# Designing a minibinder against a nuclear transport factor 2 family protein

This site asks a small helical binder to solve a problem of mixed chemistry. Nonpolar alanine, valine, proline and methionine side chains lie among aspartates, arginines and a glutamine, so the binder has to cover greasy patches without stranding the polar groups between them. The target is a bacterial protein of the nuclear transport factor 2 family, possibly a single domain of it. All structures and outcomes here are computed, and none of the binders has been made or assayed.

Target sequence: MKLDPNRTWKLVEKRLADERDPTLRRNLELVLAHMKAEARGDIEGVVATLTERPRYITYANPADPILNPVGSKDAVRRFYDATIVQTGAHRLEFACDRVIVDEGSVFTEGMMRMAYPGATLRAMGIEVDDPSAYYVAESRMGVVWPVDAAERKIPARRCTRIAIRSRGSPRARSRSRTSRRSRRNTVGCHGVIASLSRPTS

Starting design: MNKKARKRLKEFKEALKKVKESGGENPPDAADFYEKSYNINMVLMYADPDDPEIKKAIEESKKAIKEGYEIIEGK

A model of the two together, with the target as the first chain:
Amino acid sequence: MKLDPNRTWKLVEKRLADERDPTLRRNLELVLAHMKAEARGDIEGVVATLTERPRYITYANPADPILNPVGSKDAVRRFYDATIVQTGAHRLEFACDRVIVDEGSVFTEGMMRMAYPGATLRAMGIEVDDPSAYYVAESRMGVVWPVDAAERKIPARRCTRIAIRSRGSPRARSRSRTSRRSRRNTVGCHGVIASLSRPTS
Amino acid sequence: MNKKARKRLKEFKEALKKVKESGGENPPDAADFYEKSYNINMVLMYADPDDPEIKKAIEESKKAIKEGYEIIEGK
């Protein structure tokens, strides 16, 4: 499976091209800039779209302070450092298949795909058969992006992920059909991995 | 002073050196690099972010992971 980061923002671009309401266009443009920076691994670009005291909520891991940063851009930088930079998972694809926008917010939903080195997954406590290979971790995500109209910035990210534990989904089973390895939720900063697969080179 | 963070950072820098020496062409060295990157970053993410030594180590780790990843990806 080959990741295409350009899929991350493609539907938002289409929605923006069809939108004529200036308020909805502003909200879509702001989220589009945020998503492009995130997919490119441009953490400062992501942070530049936020208010000064942003709040991220990760409902799947509500007690983890790294996954639920509040009150500062530095806390959000640590969130992205932990989930993208230090994992080696700088290539991601959010296959967004639903966009809803109103005057106060944008909602995006789709399949998040991130390519992890097997050694990173093993260090996280996830059994892998080849630590030198890359694995695509998949999870379905729904994200609410409130918009601060006065500052033209994003004050929060409210994220829901589906599948708290790794299970025998058809996609996940491609590797587990050859192995009875237990899969565990990612500990710490990654949130929940719904499935793992090896990408085609 | 966090002796654990310094030890993990030293191990990480040694792993990066091996990746650089092999041009990213040795899979066991690449795997070791990613493991050591995760180990140091787990220490750093829960350390005091206002400690100047920790701030410096975070910046060094971010540069090192980017550099090693670019080499391993074959750029």

In the starting model, binder helix 2 sets Tyr34, Glu35 and Tyr38 against the target's Pro117 to Met124 stretch, and Asn41, Met45 and Tyr46 against target Gln86, Ala82 and Ile66. Helix 3 contributes Lys62, Tyr69 and Glu73, which meet target residues from Asp81 to Arg91. Each variant is made from, and compared with, the working design, meaning the best one so far.

## 1. N41D

Binder Asn41, in helix 2, rests against target Gln86 and is changed to aspartate. The calculation strongly disfavors this variant, and no reliable binding pose emerges. Since the two side chains have nearly the same shape, the likely cost is the loss of the neutral amide, replaced by a charge that cannot donate a hydrogen bond.

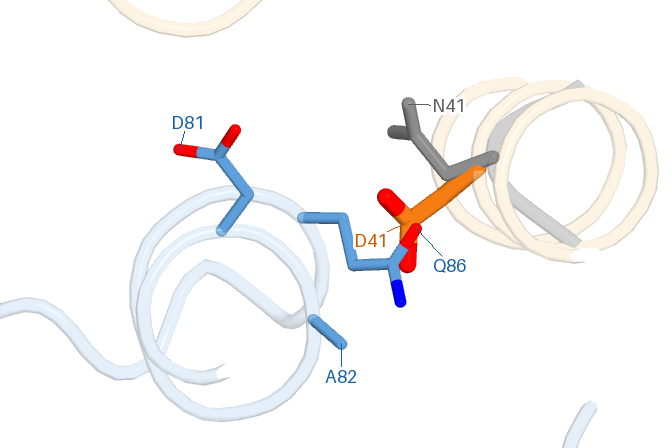
N41D laid onto the earlier pose, with the old side chain in gray, the new one in orange, and target Asp81, Ala82 and Gln86 in blue. The close-ups each come from a single predicted structure, whose polar contacts are dashed; a bond that most other predictions lack is treated as absent in the text.

## 2. S37D

One turn earlier, binder Ser37 only grazes target Gln86. With aspartate in its place, predicted affinity is much lower. The model cannot place the binder with confidence, possibly because this position has little room for anything larger than serine.

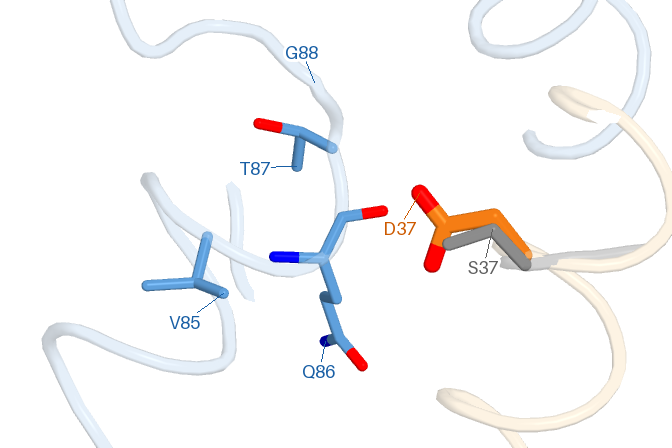
S37D laid onto the earlier pose, beside target Val85, Gln86, Thr87 and Gly88.

## 3. I58K

Lysine replaces binder Ile58, a helix 3 residue in marginal contact with target Asp81. The change is predicted to be highly deleterious. A salt bridge might seem within reach, but no dependable pose supports one, and the isoleucine may matter more for packing the binder's own helices.

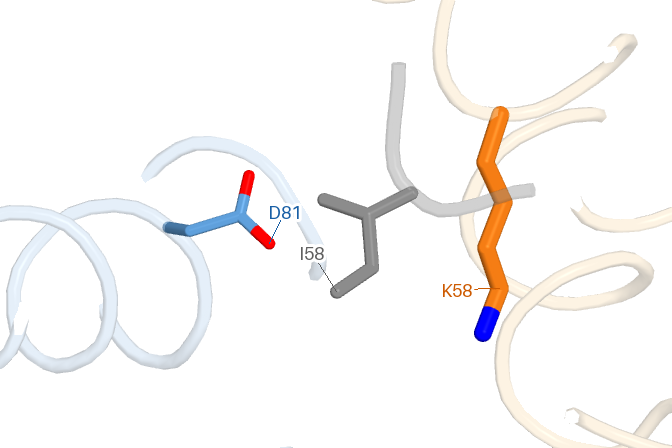
I58K with target Asp81.

## 4. E73W

Near the end of helix 3, binder Glu73 forms a salt bridge with target Arg91. Changing it to tryptophan is predicted to be about neutral, and the working design keeps glutamate. In a shifted pose, the indole lies against target His90 and Tyr134 and hydrogen-bonds to the latter, which plausibly offsets the lost ion pair.

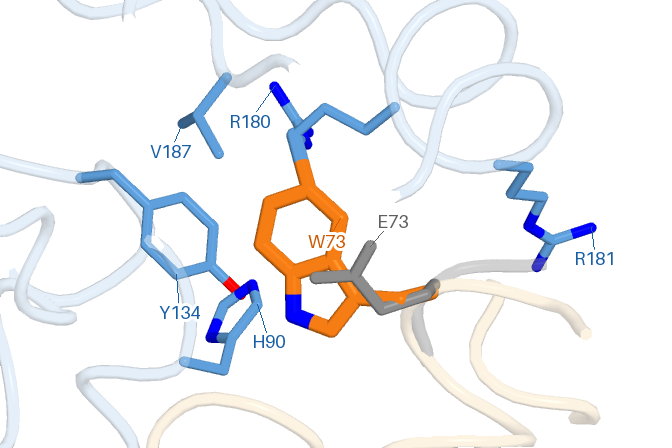
E73W with the old binder laid onto the new pose, among target His90, Tyr134, Arg180, Arg181 and Val187.

## 5. E35D

Binder Glu35, in helix 2, pairs with the positive charge of target Arg122. Aspartate keeps the carboxylate but shortens its tether by one carbon. This variant underperforms in silico by a wide margin and has no well-defined pose. The salt bridge may need glutamate's reach, and aspartate is also a poorer helix former.

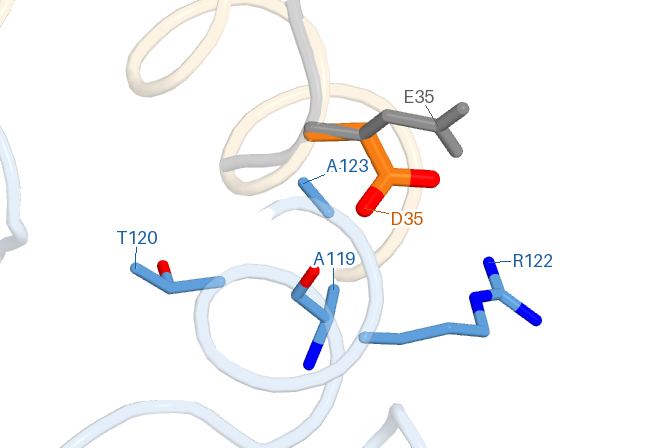
E35D laid onto the earlier pose, near target Ala119, Thr120, Arg122 and Ala123.

## 6. K62Y

Tyrosine replaces binder Lys62, which extends from helix 3 along target Asp81 and Val85 and makes a salt bridge with the aspartate. Predicted affinity is far lower, and the binder's placement becomes uncertain. A rigid, neutral ring is probably a poor substitute for a long, flexible cation beside an acid.

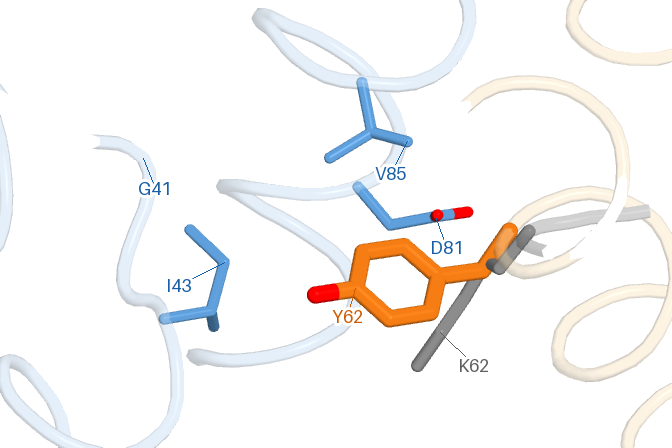
K62Y with target Gly41, Ile43, Asp81 and Val85.

## 7. A31F

Early in helix 2, binder Ala31 brushes target Ala119, Pro131 and Ser132. Phenylalanine here is heavily disfavored by the calculation. No trustworthy pose results, which suggests that the gap accepts a methyl group but is too tight for a ring.

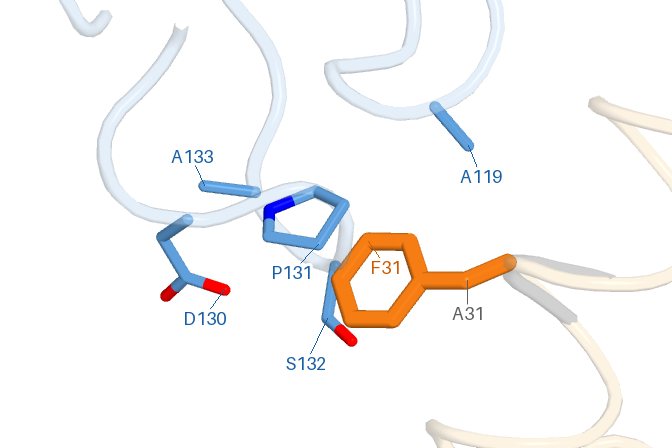
A31F laid onto the earlier pose, facing target Ala119, Pro131 and Ser132.

## 8. Y34L

Binder Tyr34, in helix 2, leans on target Pro117 and hydrogen-bonds to target Tyr134. The leucine variant underperforms in silico. Its pose is too uncertain to read contacts from, but leucine lacks both the hydroxyl and the flat aromatic face that suits a proline ring, and either loss could matter.

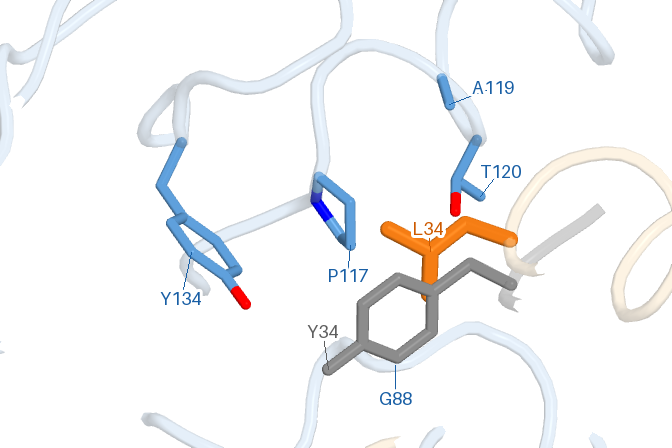
Y34L with target Gly88, Pro117, Ala119, Thr120 and Tyr134.

## 9. N41K

Binder Asn41, the neighbor of target Gln86, now becomes lysine. The change is predicted to be severely deleterious and leaves the binding mode unresolved. With both signs of charge disfavored, the position appears to need a compact, neutral group.

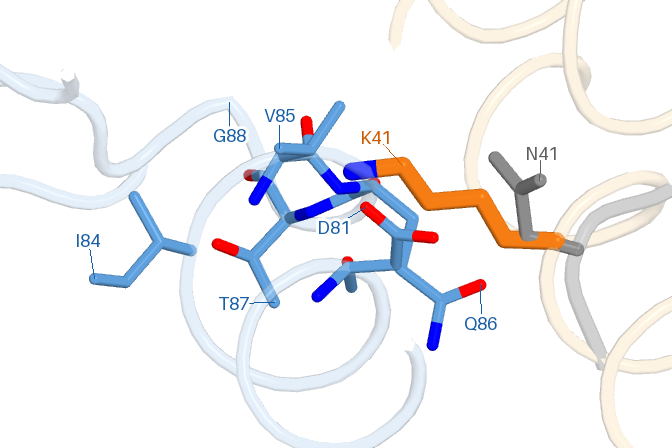
N41K laid onto the earlier pose, near target Asp81 and Ile84 through Gly88.

## 10. Y34T

Threonine takes the place of binder Tyr34, removing the ring that contacts target Pro117 and the phenolic hydroxyl that bonds to target Tyr134. Predicted affinity is lower.

Thr34 touches target Pro117, Ala119 and Thr120 but makes no bond to Tyr134. Elsewhere, binder Ile65 gains contact with target Gln86, while binder Tyr69 loses its hydrogen bond to the backbone of target Gly88. Together with Y34L, this suggests that smaller side chains cannot match tyrosine's combination of reach and hydrogen bonding.

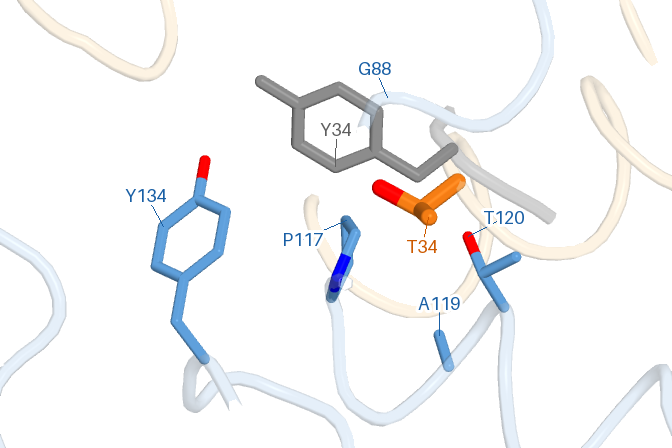
Y34T with target Gly88, Pro117, Ala119, Thr120 and Tyr134.

## 11. I65M

Binder Ile65, in helix 3, only just reaches target Val85 and is changed to methionine. The variant outperforms the starting design in silico and becomes the working design.

Met65 settles against target Val85 and Gln86, and the pose shifts. Binder Ser61 gains a hydrogen bond to Gln86, and binder Tyr34 now touches target Gly88. In exchange, binder Pro49 leaves target Arg78, and binder Tyr69 gives up both its packing and its hydrogen bond with Gly88. The longer, unbranched side chain probably fits this surface more easily, although the benefit may come from the rearrangement as a whole.

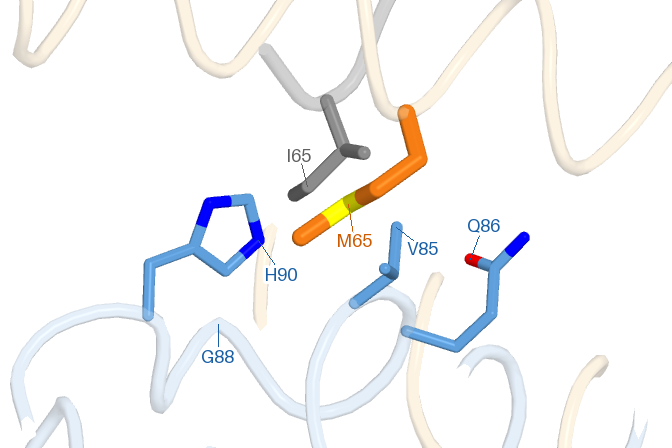
I65M with target Val85, Gln86, Gly88 and His90.

## 12. N39P

Proline replaces binder Asn39, a helix 2 residue with no consistent target contact. The calculation strongly disfavors the change and finds no convincing pose. Contacts do not explain this result. Proline removes a backbone hydrogen-bond donor and can bend a helix, which the surrounding sequence of this particular design may not accommodate.

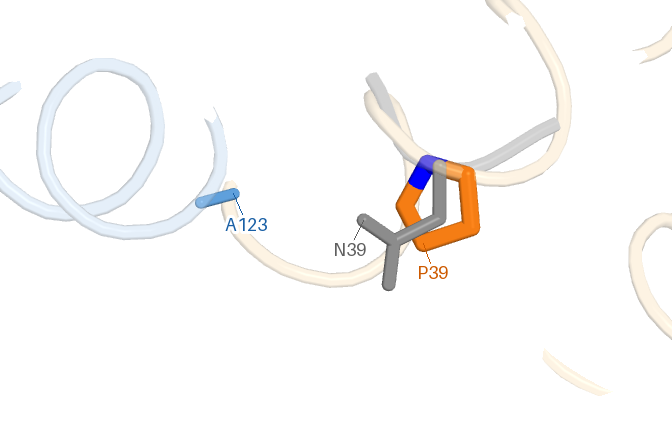
N39P with target Ala123.

## 13. N41V

In the working design, binder Asn41 lies against target Gln86 and also hydrogen-bonds to the backbone of target Ala82. With valine there, predicted affinity is much lower and the pose is unreliable. Valine is compact and neutral, so those properties are evidently not enough, and all three replacements point to a need for the amide itself.

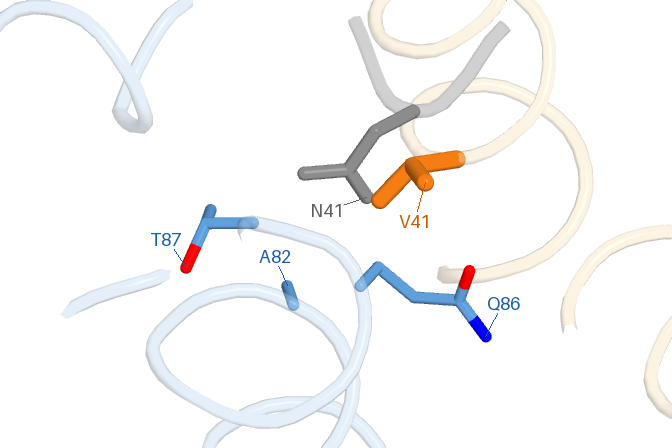
N41V with target Ala82, Gln86 and Thr87.

## 14. Y46I

Late in helix 2, binder Tyr46 now contacts target Asp64 and hydrogen-bonds to it. Isoleucine at this position is predicted to be very deleterious, and the binder no longer docks with confidence. A short hydrocarbon offers nothing to a carboxylate, so this end of the helix probably loses an anchor.

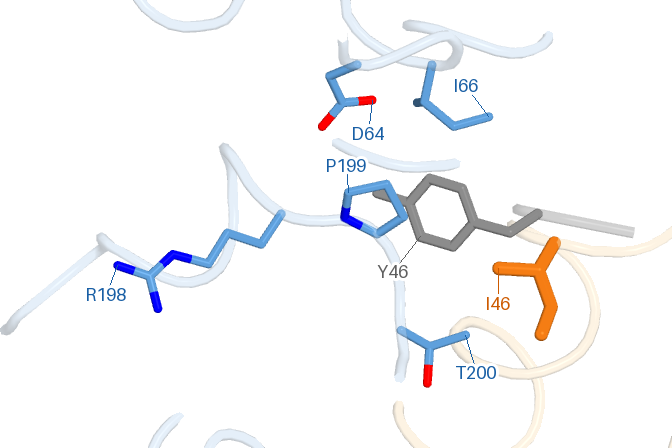
Y46I with target Asp64, Ile66, Arg198, Pro199 and Thr200.

## 15. K62S

Binder Lys62, which lies against target Asp81 in the working design, is cut back to serine. The variant greatly underperforms in silico. Ser62 does hydrogen-bond to Asp81, but binder Met42 loses its contact with target Pro199. As with tyrosine, a hydroxyl seems unable to stand in for lysine's length, flexibility and positive charge.

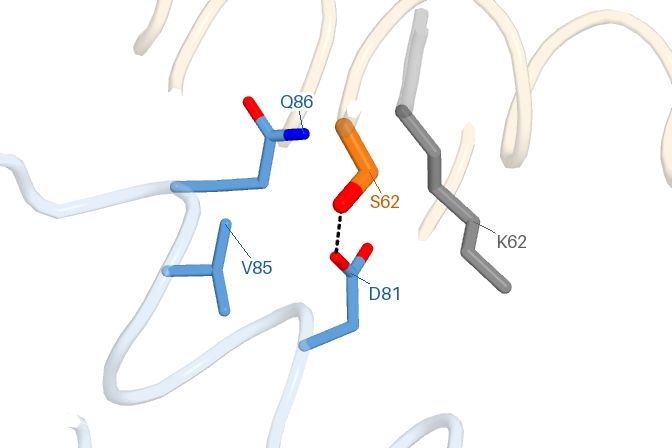
K62S with target Asp81, Val85 and Gln86.

## 16. S37T

Binder Ser37 now hydrogen-bonds to both the backbone and the side chain of target Gln86. Threonine keeps the hydroxyl and adds a methyl group. The change is disfavored by the calculation.

Thr37 makes only glancing contact with Gln86. Binder Tyr69 gains hydrogen bonds to the target backbone at Val85 and Gly88 and rests on Gly88, but helix 2 loses three contacts: Tyr34 with target Gly88, Asn41 with the backbone of target Ala82, and the Leu44 backbone with target Arg78. The extra bulk may nudge the helix away, in keeping with S37D.

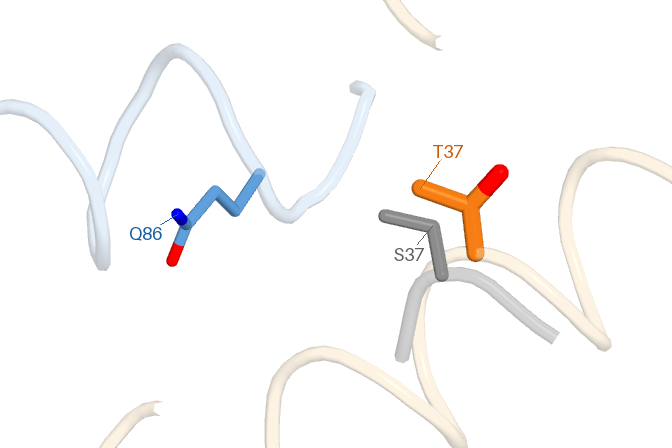
S37T with target Gln86.

## 17. V43A

Binder Val43, in helix 2, has no lasting contact with the target and is trimmed to alanine. Predicted affinity is higher, and V43A joins I65M in the working design.

Ala43 has no steady target contact either, although binder Tyr46 gains one with target Pro65. The effect is presumably indirect: alanine suits a helix better than branched valine does, and its small size may let the binder's helices settle differently.

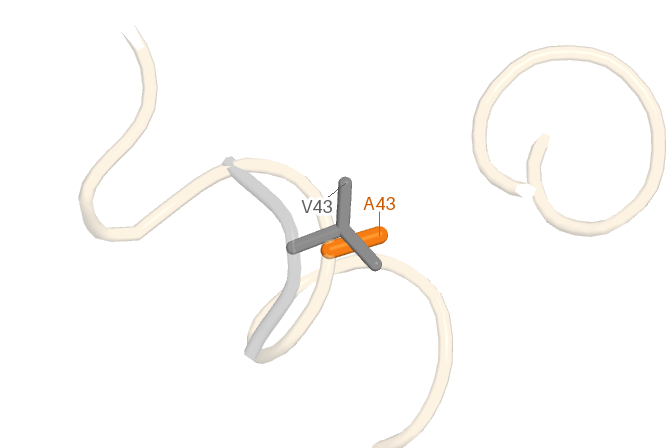
V43A, with no target residue close enough to be drawn.

## 18. N39P

Binder Asn39, now in faint contact with target Ala123, is again changed to proline, this time with Ala43 present. The change is predicted to be beneficial and is carried forward.

Pro39 itself only skims Ala123. Around it, binder Glu35 gains contact with target Ala119, and binder Met42 with target Ala82. Binder Asn41 moves its hydrogen bond from the backbone of Ala82 to that of target Gln86, while binder Ser37 loses both of its bonds to Gln86.

Only V43A separates this sequence from variant 12, so the effect of proline depends on position 43, one helical turn away. The smaller alanine may leave room for a bend that valine obstructs.

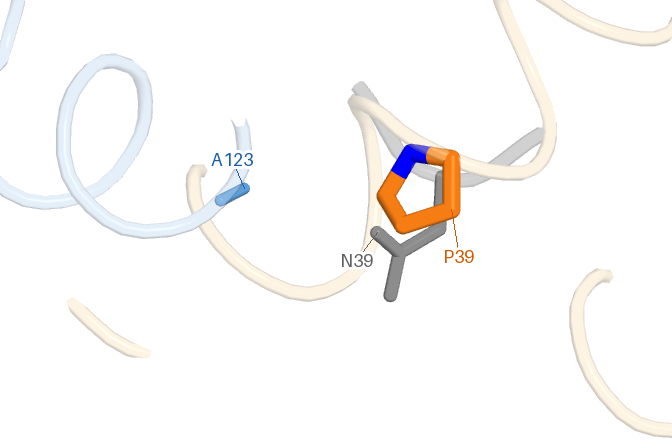
N39P beside target Ala123.

## The final design

Variant 18 is the best design overall. It combines I65M, V43A and N39P, has a confidently modelled interface, and outperforms the starting design in silico by a large margin.

Final design: MNKKARKRLKEFKEALKKVKESGGENPPDAADFYEKSYPINMALMYADPDDPEIKKAIEESKKAMKEGYEIIEGK

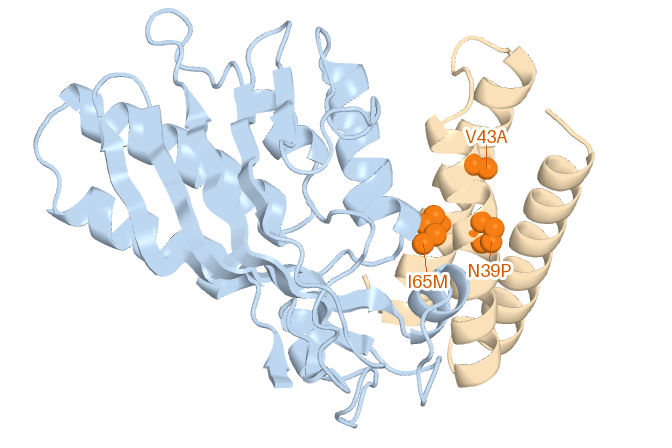
The whole final complex, with the target in pale blue, the binder in pale orange and the side chains that differ from the start as orange spheres.

## What this target wants from a binder

The predictions favor neutral, closely fitted side chains around target Gln86. On the binder, that means an amide at position 41, a flexible methionine at 65 and a small serine at 37. Binder Met42 and Ser61 also meet Gln86 in the final model, though neither is varied here.

Around this center, the calculations favor binder tyrosines that both pack and hydrogen-bond or offer a broad ring: Tyr34 against target Gly88 and Pro117, and Tyr46 against target Asp64, Ile66 and Arg198. Binder Tyr38 and Tyr69, also unvaried, cover target Ala123 and Met124, and His90, respectively. Long charged side chains are preferred at binder Glu35, opposite target Arg122, and binder Lys62, opposite target Asp81. Binder position 73 is more forgiving, with glutamate and tryptophan faring about equally.

The predictions argue against a charge or valine at binder position 41, added bulk at 31 or 37, lysine at 58, a shorter acid at 35, loss of the cation at 62, and smaller replacements for the tyrosines at 34 and 46. They favor alanine at 43, which makes no steady contact with the target, and proline at 39 only when that alanine accompanies it.